Mutations in a minibinder against a metallophosphoesterase

A leucine sits in a surface loop of our target, in a stretch rich in nonpolar side chains, with strands and a helix nearby. That patch is the site we are looking at. The target is a metallophosphoesterase from the Bacteroidota/Chlorobiota group, and the design is a minibinder of 75 residues.

Here is the target sequence: MPLLALPSNAAPRGQASSRNTKHATVKIAVLSDVHSNLDALEAVFDALAERGAAEVVYCLGDVVGYGPDASACVERVRERCDGVVMGNHDAAVAREEGTGVLPRDGQAAARHNREQLSDEQLAWLAERPMTLTAEHGGHALRFVHASPDAPAAWTRLNGFRAAKAQFDAFPEPVCFVGHTHRPAVMADKLGVLSVRPGHRYLINPGSVGQPRDGSARPSVGIFDTDTFGYENVRVPYNADRAAEKVRGAGLPERLAERLLRGR

And here is the starting design: MIVIRYYKHYEVEIDVDEDNDDGDTVTFYYLPDPKDPTNPIEINKFWFPADLTDAEIAGIIKEGKRVADEYEARR

Predicted starting complex, target first:
Amino acid sequence: MPLLALPSNAAPRGQASSRNTKHATVKIAVLSDVHSNLDALEAVFDALAERGAAEVVYCLGDVVGYGPDASACVERVRERCDGVVMGNHDAAVAREEGTGVLPRDGQAAARHNREQLSDEQLAWLAERPMTLTAEHGGHALRFVHASPDAPAAWTRLNGFRAAKAQFDAFPEPVCFVGHTHRPAVMADKLGVLSVRPGHRYLINPGSVGQPRDGSARPSVGIFDTDTFGYENVRVPYNADRAAEKVRGAGLPERLAERLLRGR
Amino acid sequence: MIVIRYYKHYEVEIDVDEDNDDGDTVTFYYLPDPKDPTNPIEINKFWFPADLTDAEIAGIIKEGKRVADEYEARR
Repeated sequence: MPLLALPSNAAPRGQASSRNTKHATVKIAVLSDVHSNLDALEAVFDALAERGAAEVVYCLGDVVGYGPDASACVERVRERCDGVVMGNHDAAVAREEGTGVLPRDGQAAARHNREQLSDEQLAWLAERPMTLTAEHGGHALRFVHASPDAPAAWTRLNGFRAAKAQFDAFPEPVCFVGHTHRPAVMADKLGVLSVRPGHRYLINPGSVGQPRDGSARPSVGIFDTDTFGYENVRVPYNADRAAEKVRGAGLPERLAERLLRGR
Repeated sequence: MIVIRYYKHYEVEIDVDEDNDDGDTVTFYYLPDPKDPTNPIEINKFWFPADLTDAEIAGIIKEGKRVADEYEARR
């Protein structure tokens, strides 16, 4: 039975049952830890567009901190993302919360980034939720910066043991987390090496702006709601230019060097 | 201990890190040239419990080949 389809934004009538969700965007992009790196963020959006994955985008937070382009990154994330959750650097910059527990370089960057933002941008960033849920293609998804069990504790999920403990804290088939800047997948059952129906997953898409897994390339995740598949994508970009912008902004040299080394 | 297996355009790397509490990892890579493994492109990394046994490693390799065949079917 073919039929049907849907058009007008009288879509609510077509919302009966199956049409809107059947023909909605198949691919969901998940990015995280942008860290005021506009060059990396632009490269990621270009790569998502080339892959047909730019229509629905979620950001797991840390839009700001570390990098030199806070105002531009806030605007691009507001413009291009369908949902954004709070990260610890966002809280430090926008709410002045937790700044003192950041490393010294992170504290310097948080002050720099706060000075770059307008009062309206600070307010928008301060109002980001700690967690989000959404349904796409019949699949419930959860988004949080650090951990679903205690989002404001900023717990780093650095390996199997920490990640396994989280599965009791979310009921959805997929929970996306960031914060560690290292992409990884954990399935709810041993021996599973693909994201596929019938299992639950905790997924970290890695960092757009400050990868820490030894590669300077921005990292972004693409979840395919039709296949229940997931792919982590590493995007080439001009890391030397990004590092020079960090230096030109008067930020600590170590922050520039980390971009080049992916550490 | 690191175990690496190649299969078509793919590499499965099992890193048994005997010294840490984080557990073991399995990384799945794409090889643009299957004859030149020096520039692998990471697809996904999975966390596994520490101290994987030889039987578990063999099972992971079998699963990795099955996943590689799925990726080939989608290309």

Every structure and every effect on binding comes from a computer prediction, and none is measured. We build each mutant on the best design so far, which I call the working design. At the outset that is the starting sequence, which the model cannot place on the target with any confidence.

We begin with D21P, and predicted binding to the target is enhanced by it. The binder now has a defined position, in which the backbone of P21, in a loop, hydrogen bonds to target R161. Proline restricts backbone motion, so it may steady this loop, though we have no reliable earlier structure to compare. D21P goes into the working design.

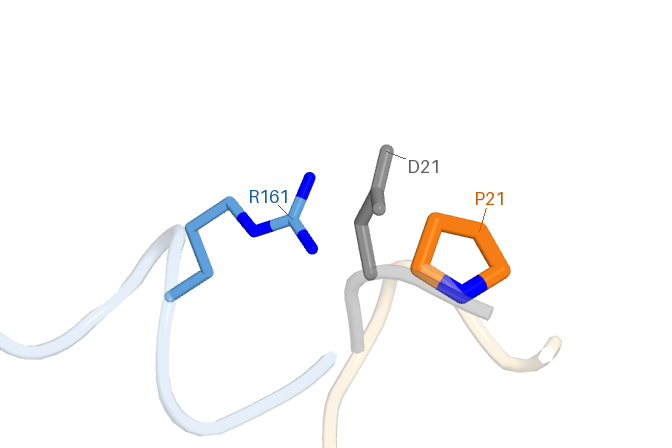
D21P is shown near target R161, with the old side chain in gray, the new one in orange and the target in blue. Only one of the repeated predictions is pictured each time, with dashes for its possible hydrogen bonds; some don't hold up in repeat predictions, and the text doesn't count them.

With K45I, the modelled hold of the binder on the target loosens. Position 45 lies in the binder's fourth strand, and lysine and isoleucine make the same backbone hydrogen bond with target V185. Elsewhere, binder F28 meets target L193, while binder E42 comes close to the like charge of target D213. That repulsion may contribute, but the contact at position 45 explains nothing. We keep the lysine.

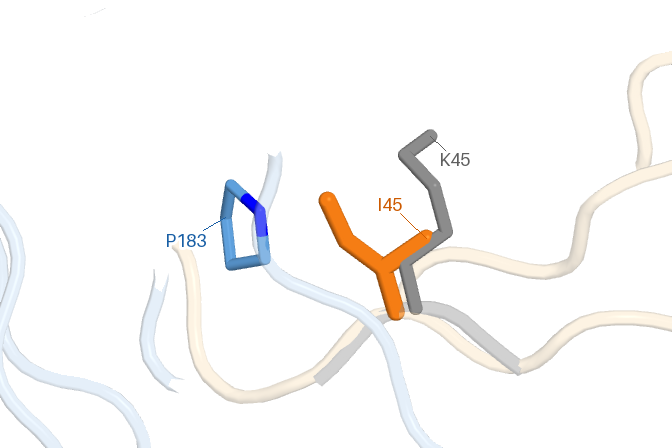
K45I is shown with target P183.

W47L/V67Y is predicted to diminish affinity. Binder W47, in the fourth strand, spreads across target L157, N158, G159, F160, A163, A184 and M186. Leucine keeps the backbone bond to target V185 but no longer reaches L157, N158 or A163. In the binder's helix, Y67 touches target L193 and S194 just as valine does. Other contacts appear, including binder N44 with target Y230, and the bond from binder P21 is lost. Removing the broad ring is a plausible cause, although we cannot separate the mutations. Neither is kept.

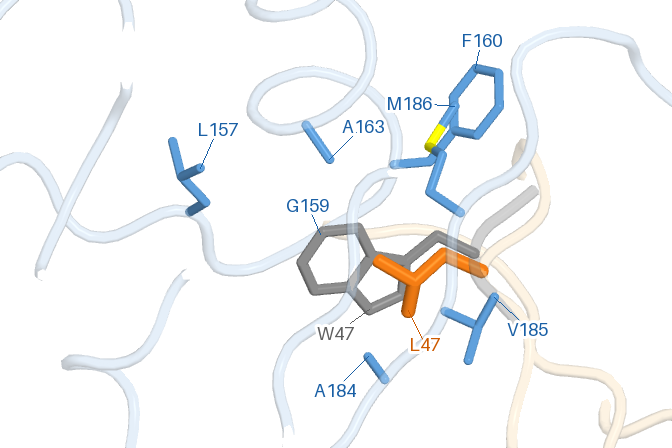
W47L is shown among target L157, G159, F160, A163, A184, V185 and M186.

With F46E, computed binding weakens sharply. Binder F46, also in the fourth strand, rests against target V185, L193 and S194, and with glutamate there the model finds no dependable arrangement for the complex. Burying a charge against valine and leucine means stripping away its water for little return, which probably accounts for the loss. F46 stays.

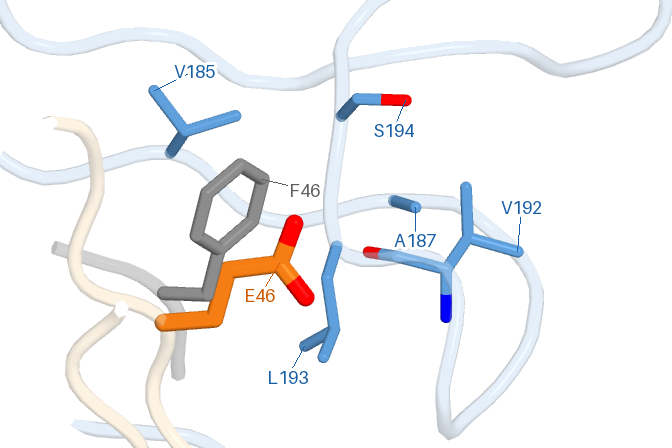
F46E is shown with target V185, A187, V192, L193 and S194.

Of the two, the working design and the Y71R mutant, the better predicted binder is the mutant. The tyrosine, in the binder's helix, has no lasting contact with the target, whereas arginine forms a salt bridge with target E231. Binder N44 also gains contacts with target Y230 and N232, and binder I60 with target L193. A long, positive side chain appears well suited to reaching this acidic neighbor. We carry Y71R forward.

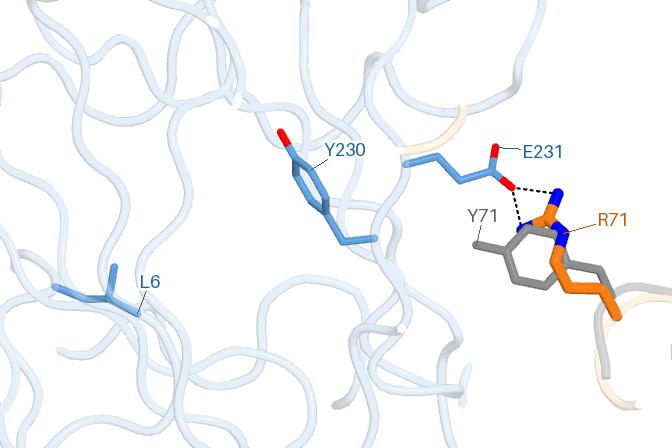
Y71R is shown with target L6, Y230 and E231.

Against the target, the P49A mutant is expected to perform far worse than the working design. Binder P49, in the loop after the fourth strand, touches target F160 and L190, and alanine retains only F160. New contacts from binder D22 to target G159 and binder E56 to target L190 do not make up the difference. The proline ring likely supplies both a nonpolar surface and a fixed turn of the backbone. It remains in place.

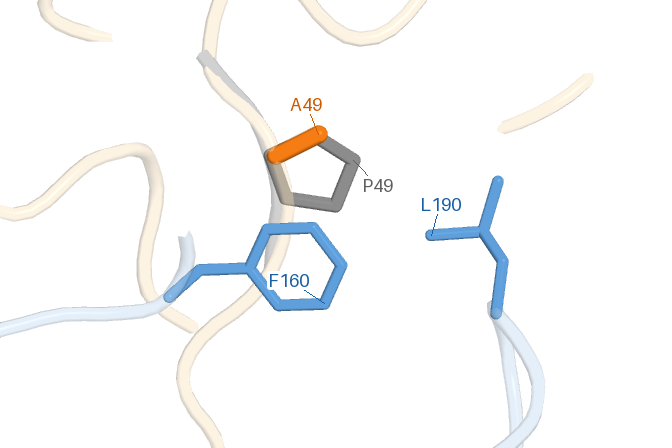
P49A is shown with target F160 and L190.

Here we examine D22N, and modelled binding is essentially unaffected. Either residue in this binder loop lies against target N158 and makes a backbone hydrogen bond with target F160. The side chains are similar in shape, so the negative charge seems to matter little. The working design keeps D22.

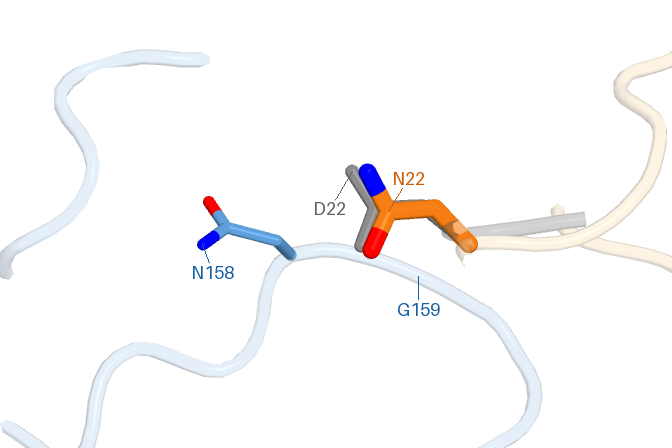
D22N is shown beside target N158 and G159.

With I43N, the predicted hold on the target loosens. Binder I43 joins the fourth strand to target N232 by a hydrogen bond between backbones, while asparagine only grazes that residue. Binder N44, I60 and E63 also lose contacts with target Y230, L193 and V192, respectively. Isoleucine favors an extended strand more than asparagine does, so the side chain may be keeping the backbone in position to bond. We stay with I43.

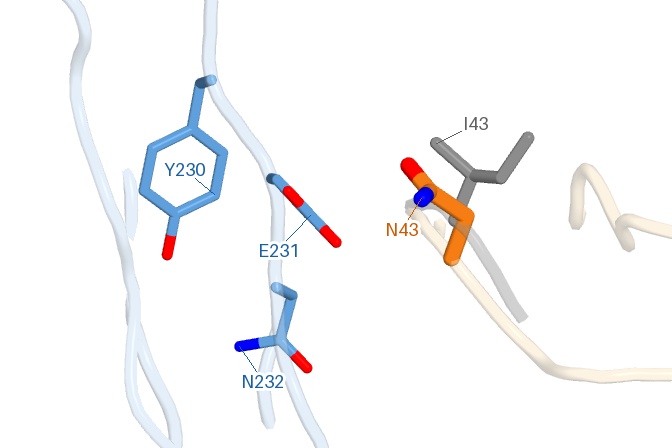
I43N is shown with target Y230, E231 and N232.

K45N/P49D greatly diminishes computed affinity. Before the change, binder K45 bonds to the backbone of target V185, and binder P49 meets target F160 and L190. Afterward, the binder cannot be placed reliably. A charge beside those nonpolar residues looks unfavorable, and the alanine mutant already points to a need for proline, but K45N may share the blame. We discard the pair.

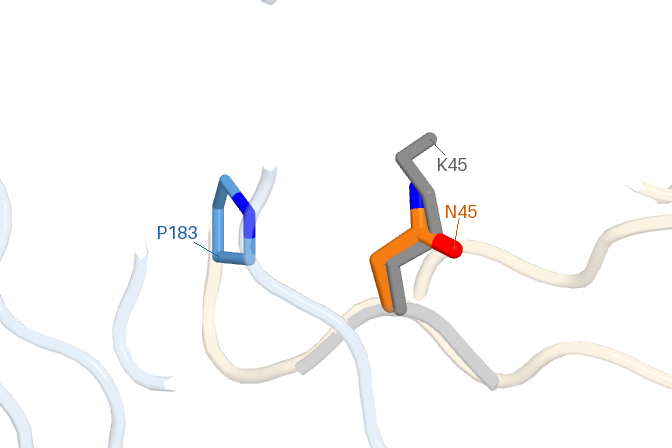
K45N is shown with target P183.

With F48M, predicted binding improves. Phenylalanine at this position in the binder's fourth strand contacts target L190, G191 and L193, and methionine contacts only G191. Binder E56 picks up target L190, while binder I60 eases away from target L193. The contacts alone do not explain the gain, though a flexible side chain may fit more comfortably against this target loop than a rigid ring. F48M joins the working design.

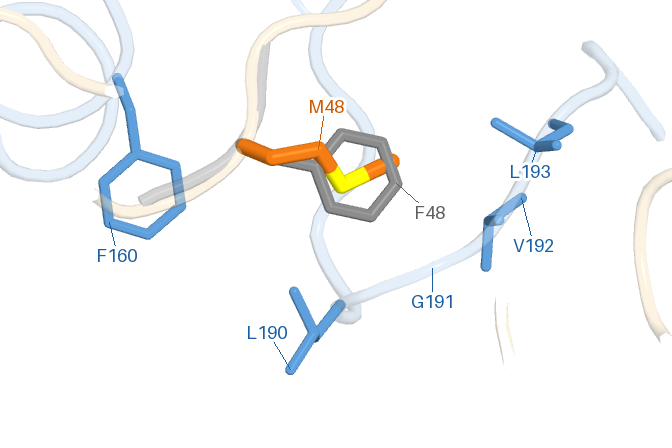
F48M is shown with target F160, L190, G191, V192 and L193.

Between the working design and the G64P mutant, the better modelled binder is the working design, by a wide margin. Binder G64 lies in the helix and just brushes target L193, and the mutant has no trustworthy position on the target. Proline adds bulk and lacks the backbone hydrogen that a helix needs, so it probably distorts this face of the binder. G64 stays.

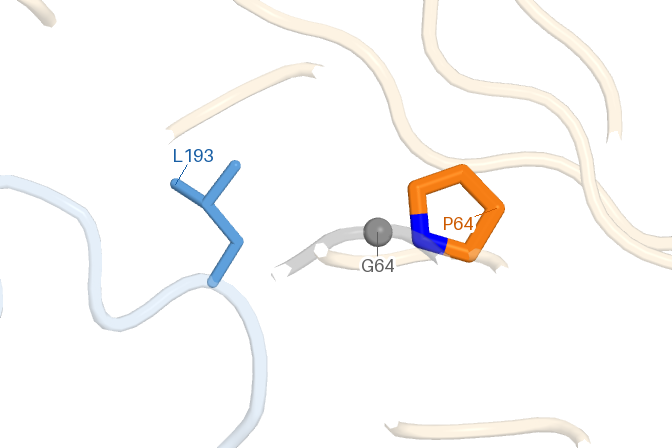
G64P is shown beside target L193.

The D22Y/P49L mutant is predicted to perform far worse than the working design. Tyrosine at binder position 22 still touches target N158, but loses G159 and the backbone bond with F160. Leucine at position 49 keeps proline's partners, target F160 and L190, yet binder W47 loses its contact with F160. Both binder loops may depend on their shape as much as on nonpolar contact, although we cannot say which mutation costs more. Neither goes forward.

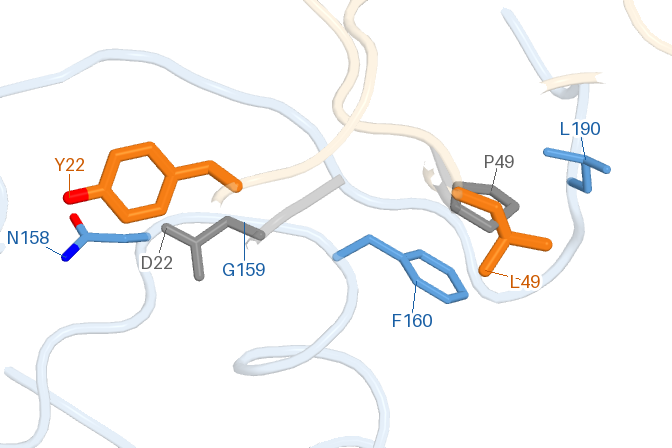
D22Y/P49L is shown with target N158, G159, F160 and L190.

Now we examine V67S, and computed binding is greatly diminished by it. Valine in the binder's helix sits against target L193 and S194. Serine replaces that packing with a hydrogen bond to the backbone of L193, while binder E63 loses its own bond to that backbone. The binder thus appears to give up nonpolar contact merely to exchange one hydrogen bond for another. We keep V67.

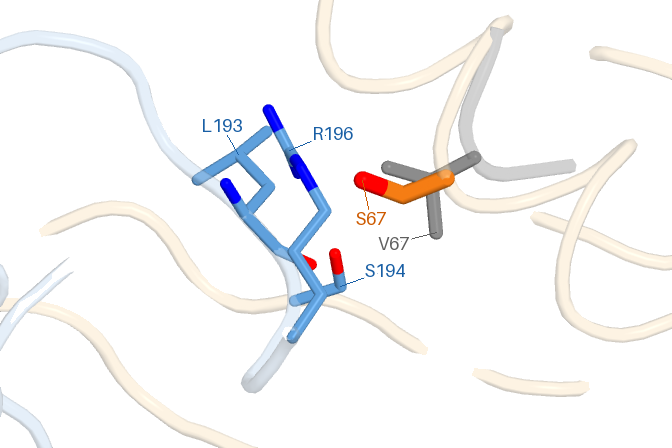
V67S is shown with target L193, S194 and R196.

With N44S/I60E, the binder's hold is expected to loosen. Binder N44 lies against target V185 and Y230 and hydrogen bonds to the backbone of Y230, whereas the shorter serine makes no consistent contact. In the binder's helix, I60 only skims target G191 and L193, and glutamate instead meets L190 and bonds to the backbone of G191. Binder M48 loses its contact with that glycine. The losses along the strand may outweigh the gains, but neither mutation is tested alone. Both are set aside.

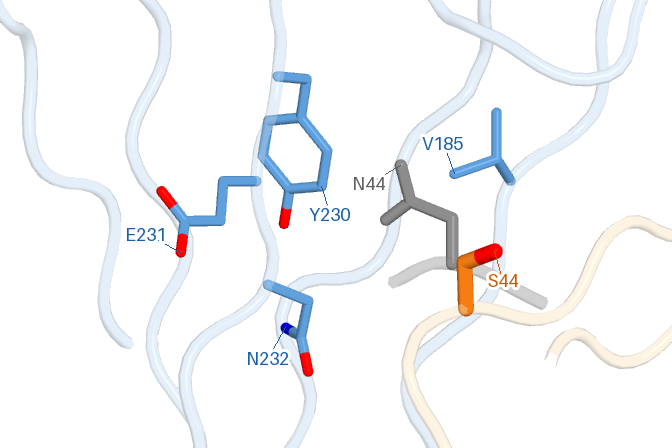
N44S is shown with target V185, Y230, E231 and N232.

With F46R, modelled binding weakens severely. The binder gives up the ring that lies against target V185, L193 and S194, and the model again fails to settle on a complex. Charges of both signs now give the same result, which suggests that this position needs a nonpolar side chain, perhaps specifically an aromatic one. F46 is retained.

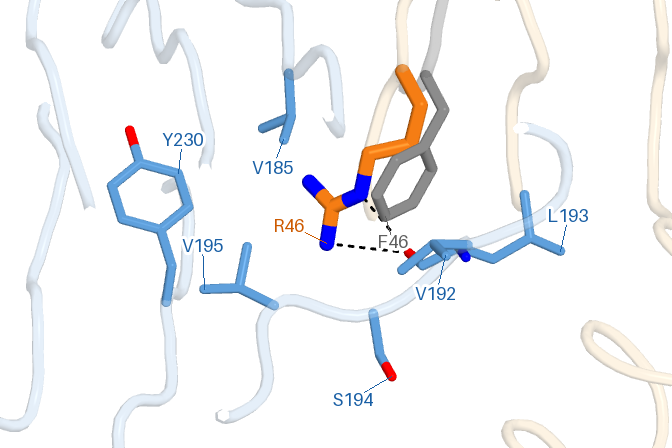
F46R is shown with target V185, V192, L193, S194, V195 and Y230.

Of the working design and the K45I/D51N mutant, the better predicted binder is the mutant. Binder position 45 keeps its backbone bond with target V185, and position 51, in a loop, has no stable target contact in either form. Binder I60 regains its packing against target L193. Recall that K45I alone lowers predicted binding in an earlier working design. The difference could come from D51N, from the combination, or from the mutations adopted since, and the contacts do not tell us which. We carry both forward.

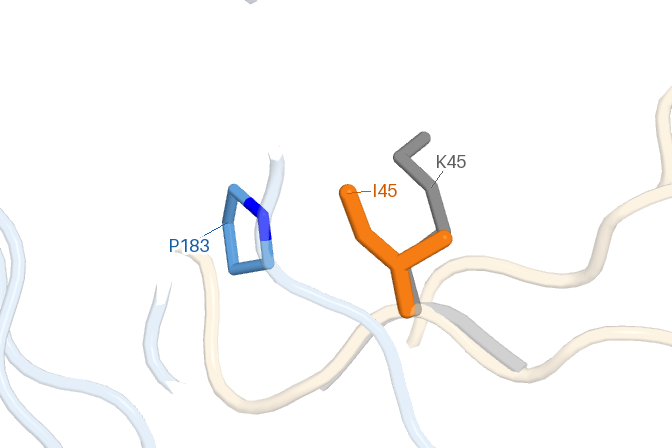
K45I, from the K45I/D51N mutant, is shown with target P183.

Against the target, the M48F/E63D mutant is computed to perform far worse than the working design. Phenylalanine at binder position 48 recovers target L190 and L193. In the binder's helix, aspartate keeps glutamate's salt bridge with target R196 and its contacts with L193, but no longer reaches V192. Binder V67 loses target L193, while binder V12 gains it. The earlier comparison favors methionine at position 48, and the shorter acid may add to the cost by shifting the helix. We keep M48 and E63.

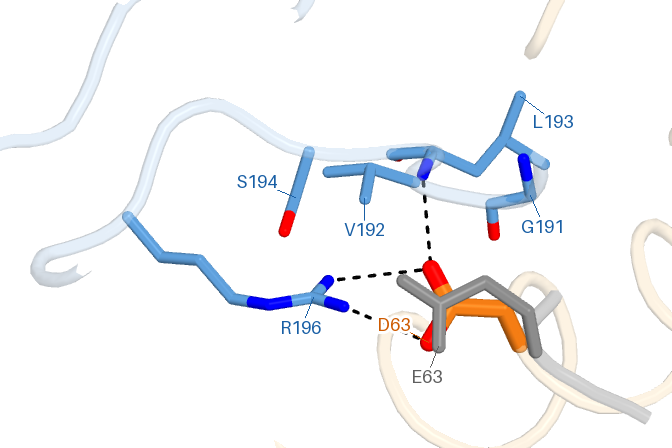
E63D is shown with target G191, V192, L193, S194 and R196.

Here we examine Y30F, and predicted binding is greatly diminished. Neither residue, in the binder's third strand, makes sustained contact with the target, yet binder I43 loses target E231 and binder I60 loses target L193. Only a hydroxyl group has been removed. It may support the binder's own fold, but the interface contacts do not explain so large an effect. Y30 stays.

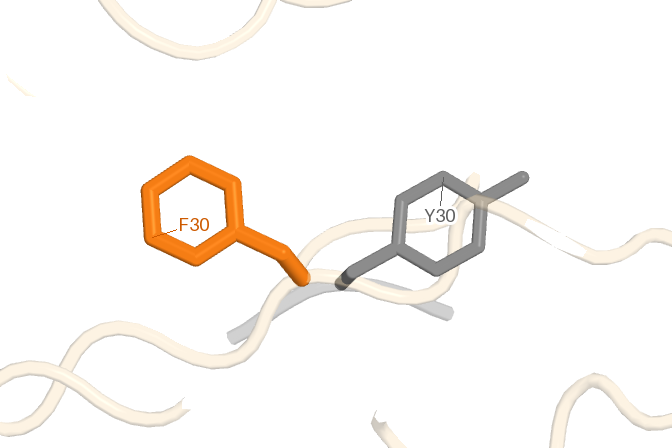
Y30F is shown with no target residue close enough to be drawn.

The best design overall carries D21P/K45I/F48M/D51N/Y71R. It is predicted to bind far better than the start, and its interface is modelled with confidence.

Here is its sequence: MIVIRYYKHYEVEIDVDEDNPDGDTVTFYYLPDPKDPTNPIEINIFWMPANLTDAEIAGIIKEGKRVADEREARR

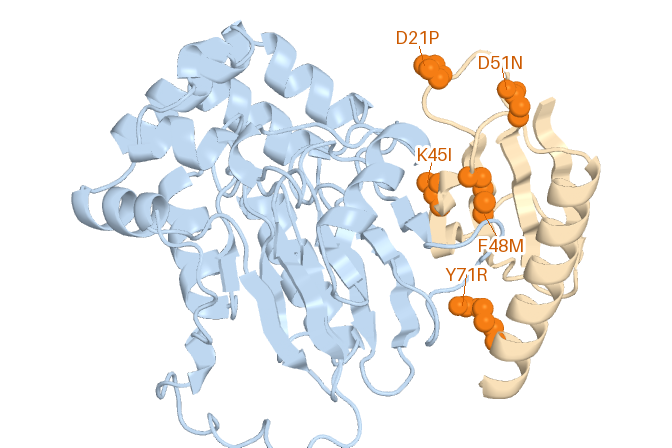
The whole final complex is shown with the target in pale blue, the binder in pale orange and the side chains that differ from the start as orange spheres.

So what does this target want from a binder? The predictions favor a strand that bonds to the target through its backbone, from binder position 43 to target N232 and from positions 45 and 47 to target V185. Along it, they favor a strand-forming isoleucine at 43 and a phenylalanine at 46, against target V185 and L193. Methionine is preferred to phenylalanine at 48. A broad tryptophan at 47 and a hydrogen-bonding asparagine at 44 also look useful, although that evidence comes from paired mutations.

In the binder's loops, the predictions favor proline at 21 and 49, and accept either aspartate or asparagine at 22, where the backbone bonds to target F160. In its helix, they favor nonpolar V67 against target L193 and a positive R71 opposite target E231, and the best design retains the long, acidic E63 opposite target R196.

The things to avoid, on these predictions, are a charge at binder position 46, a proline in the helix at 64, a small polar residue at 67 and the loss of proline at 49. They also favor leaving binder Y30 intact, even though it makes no steady contact with the target.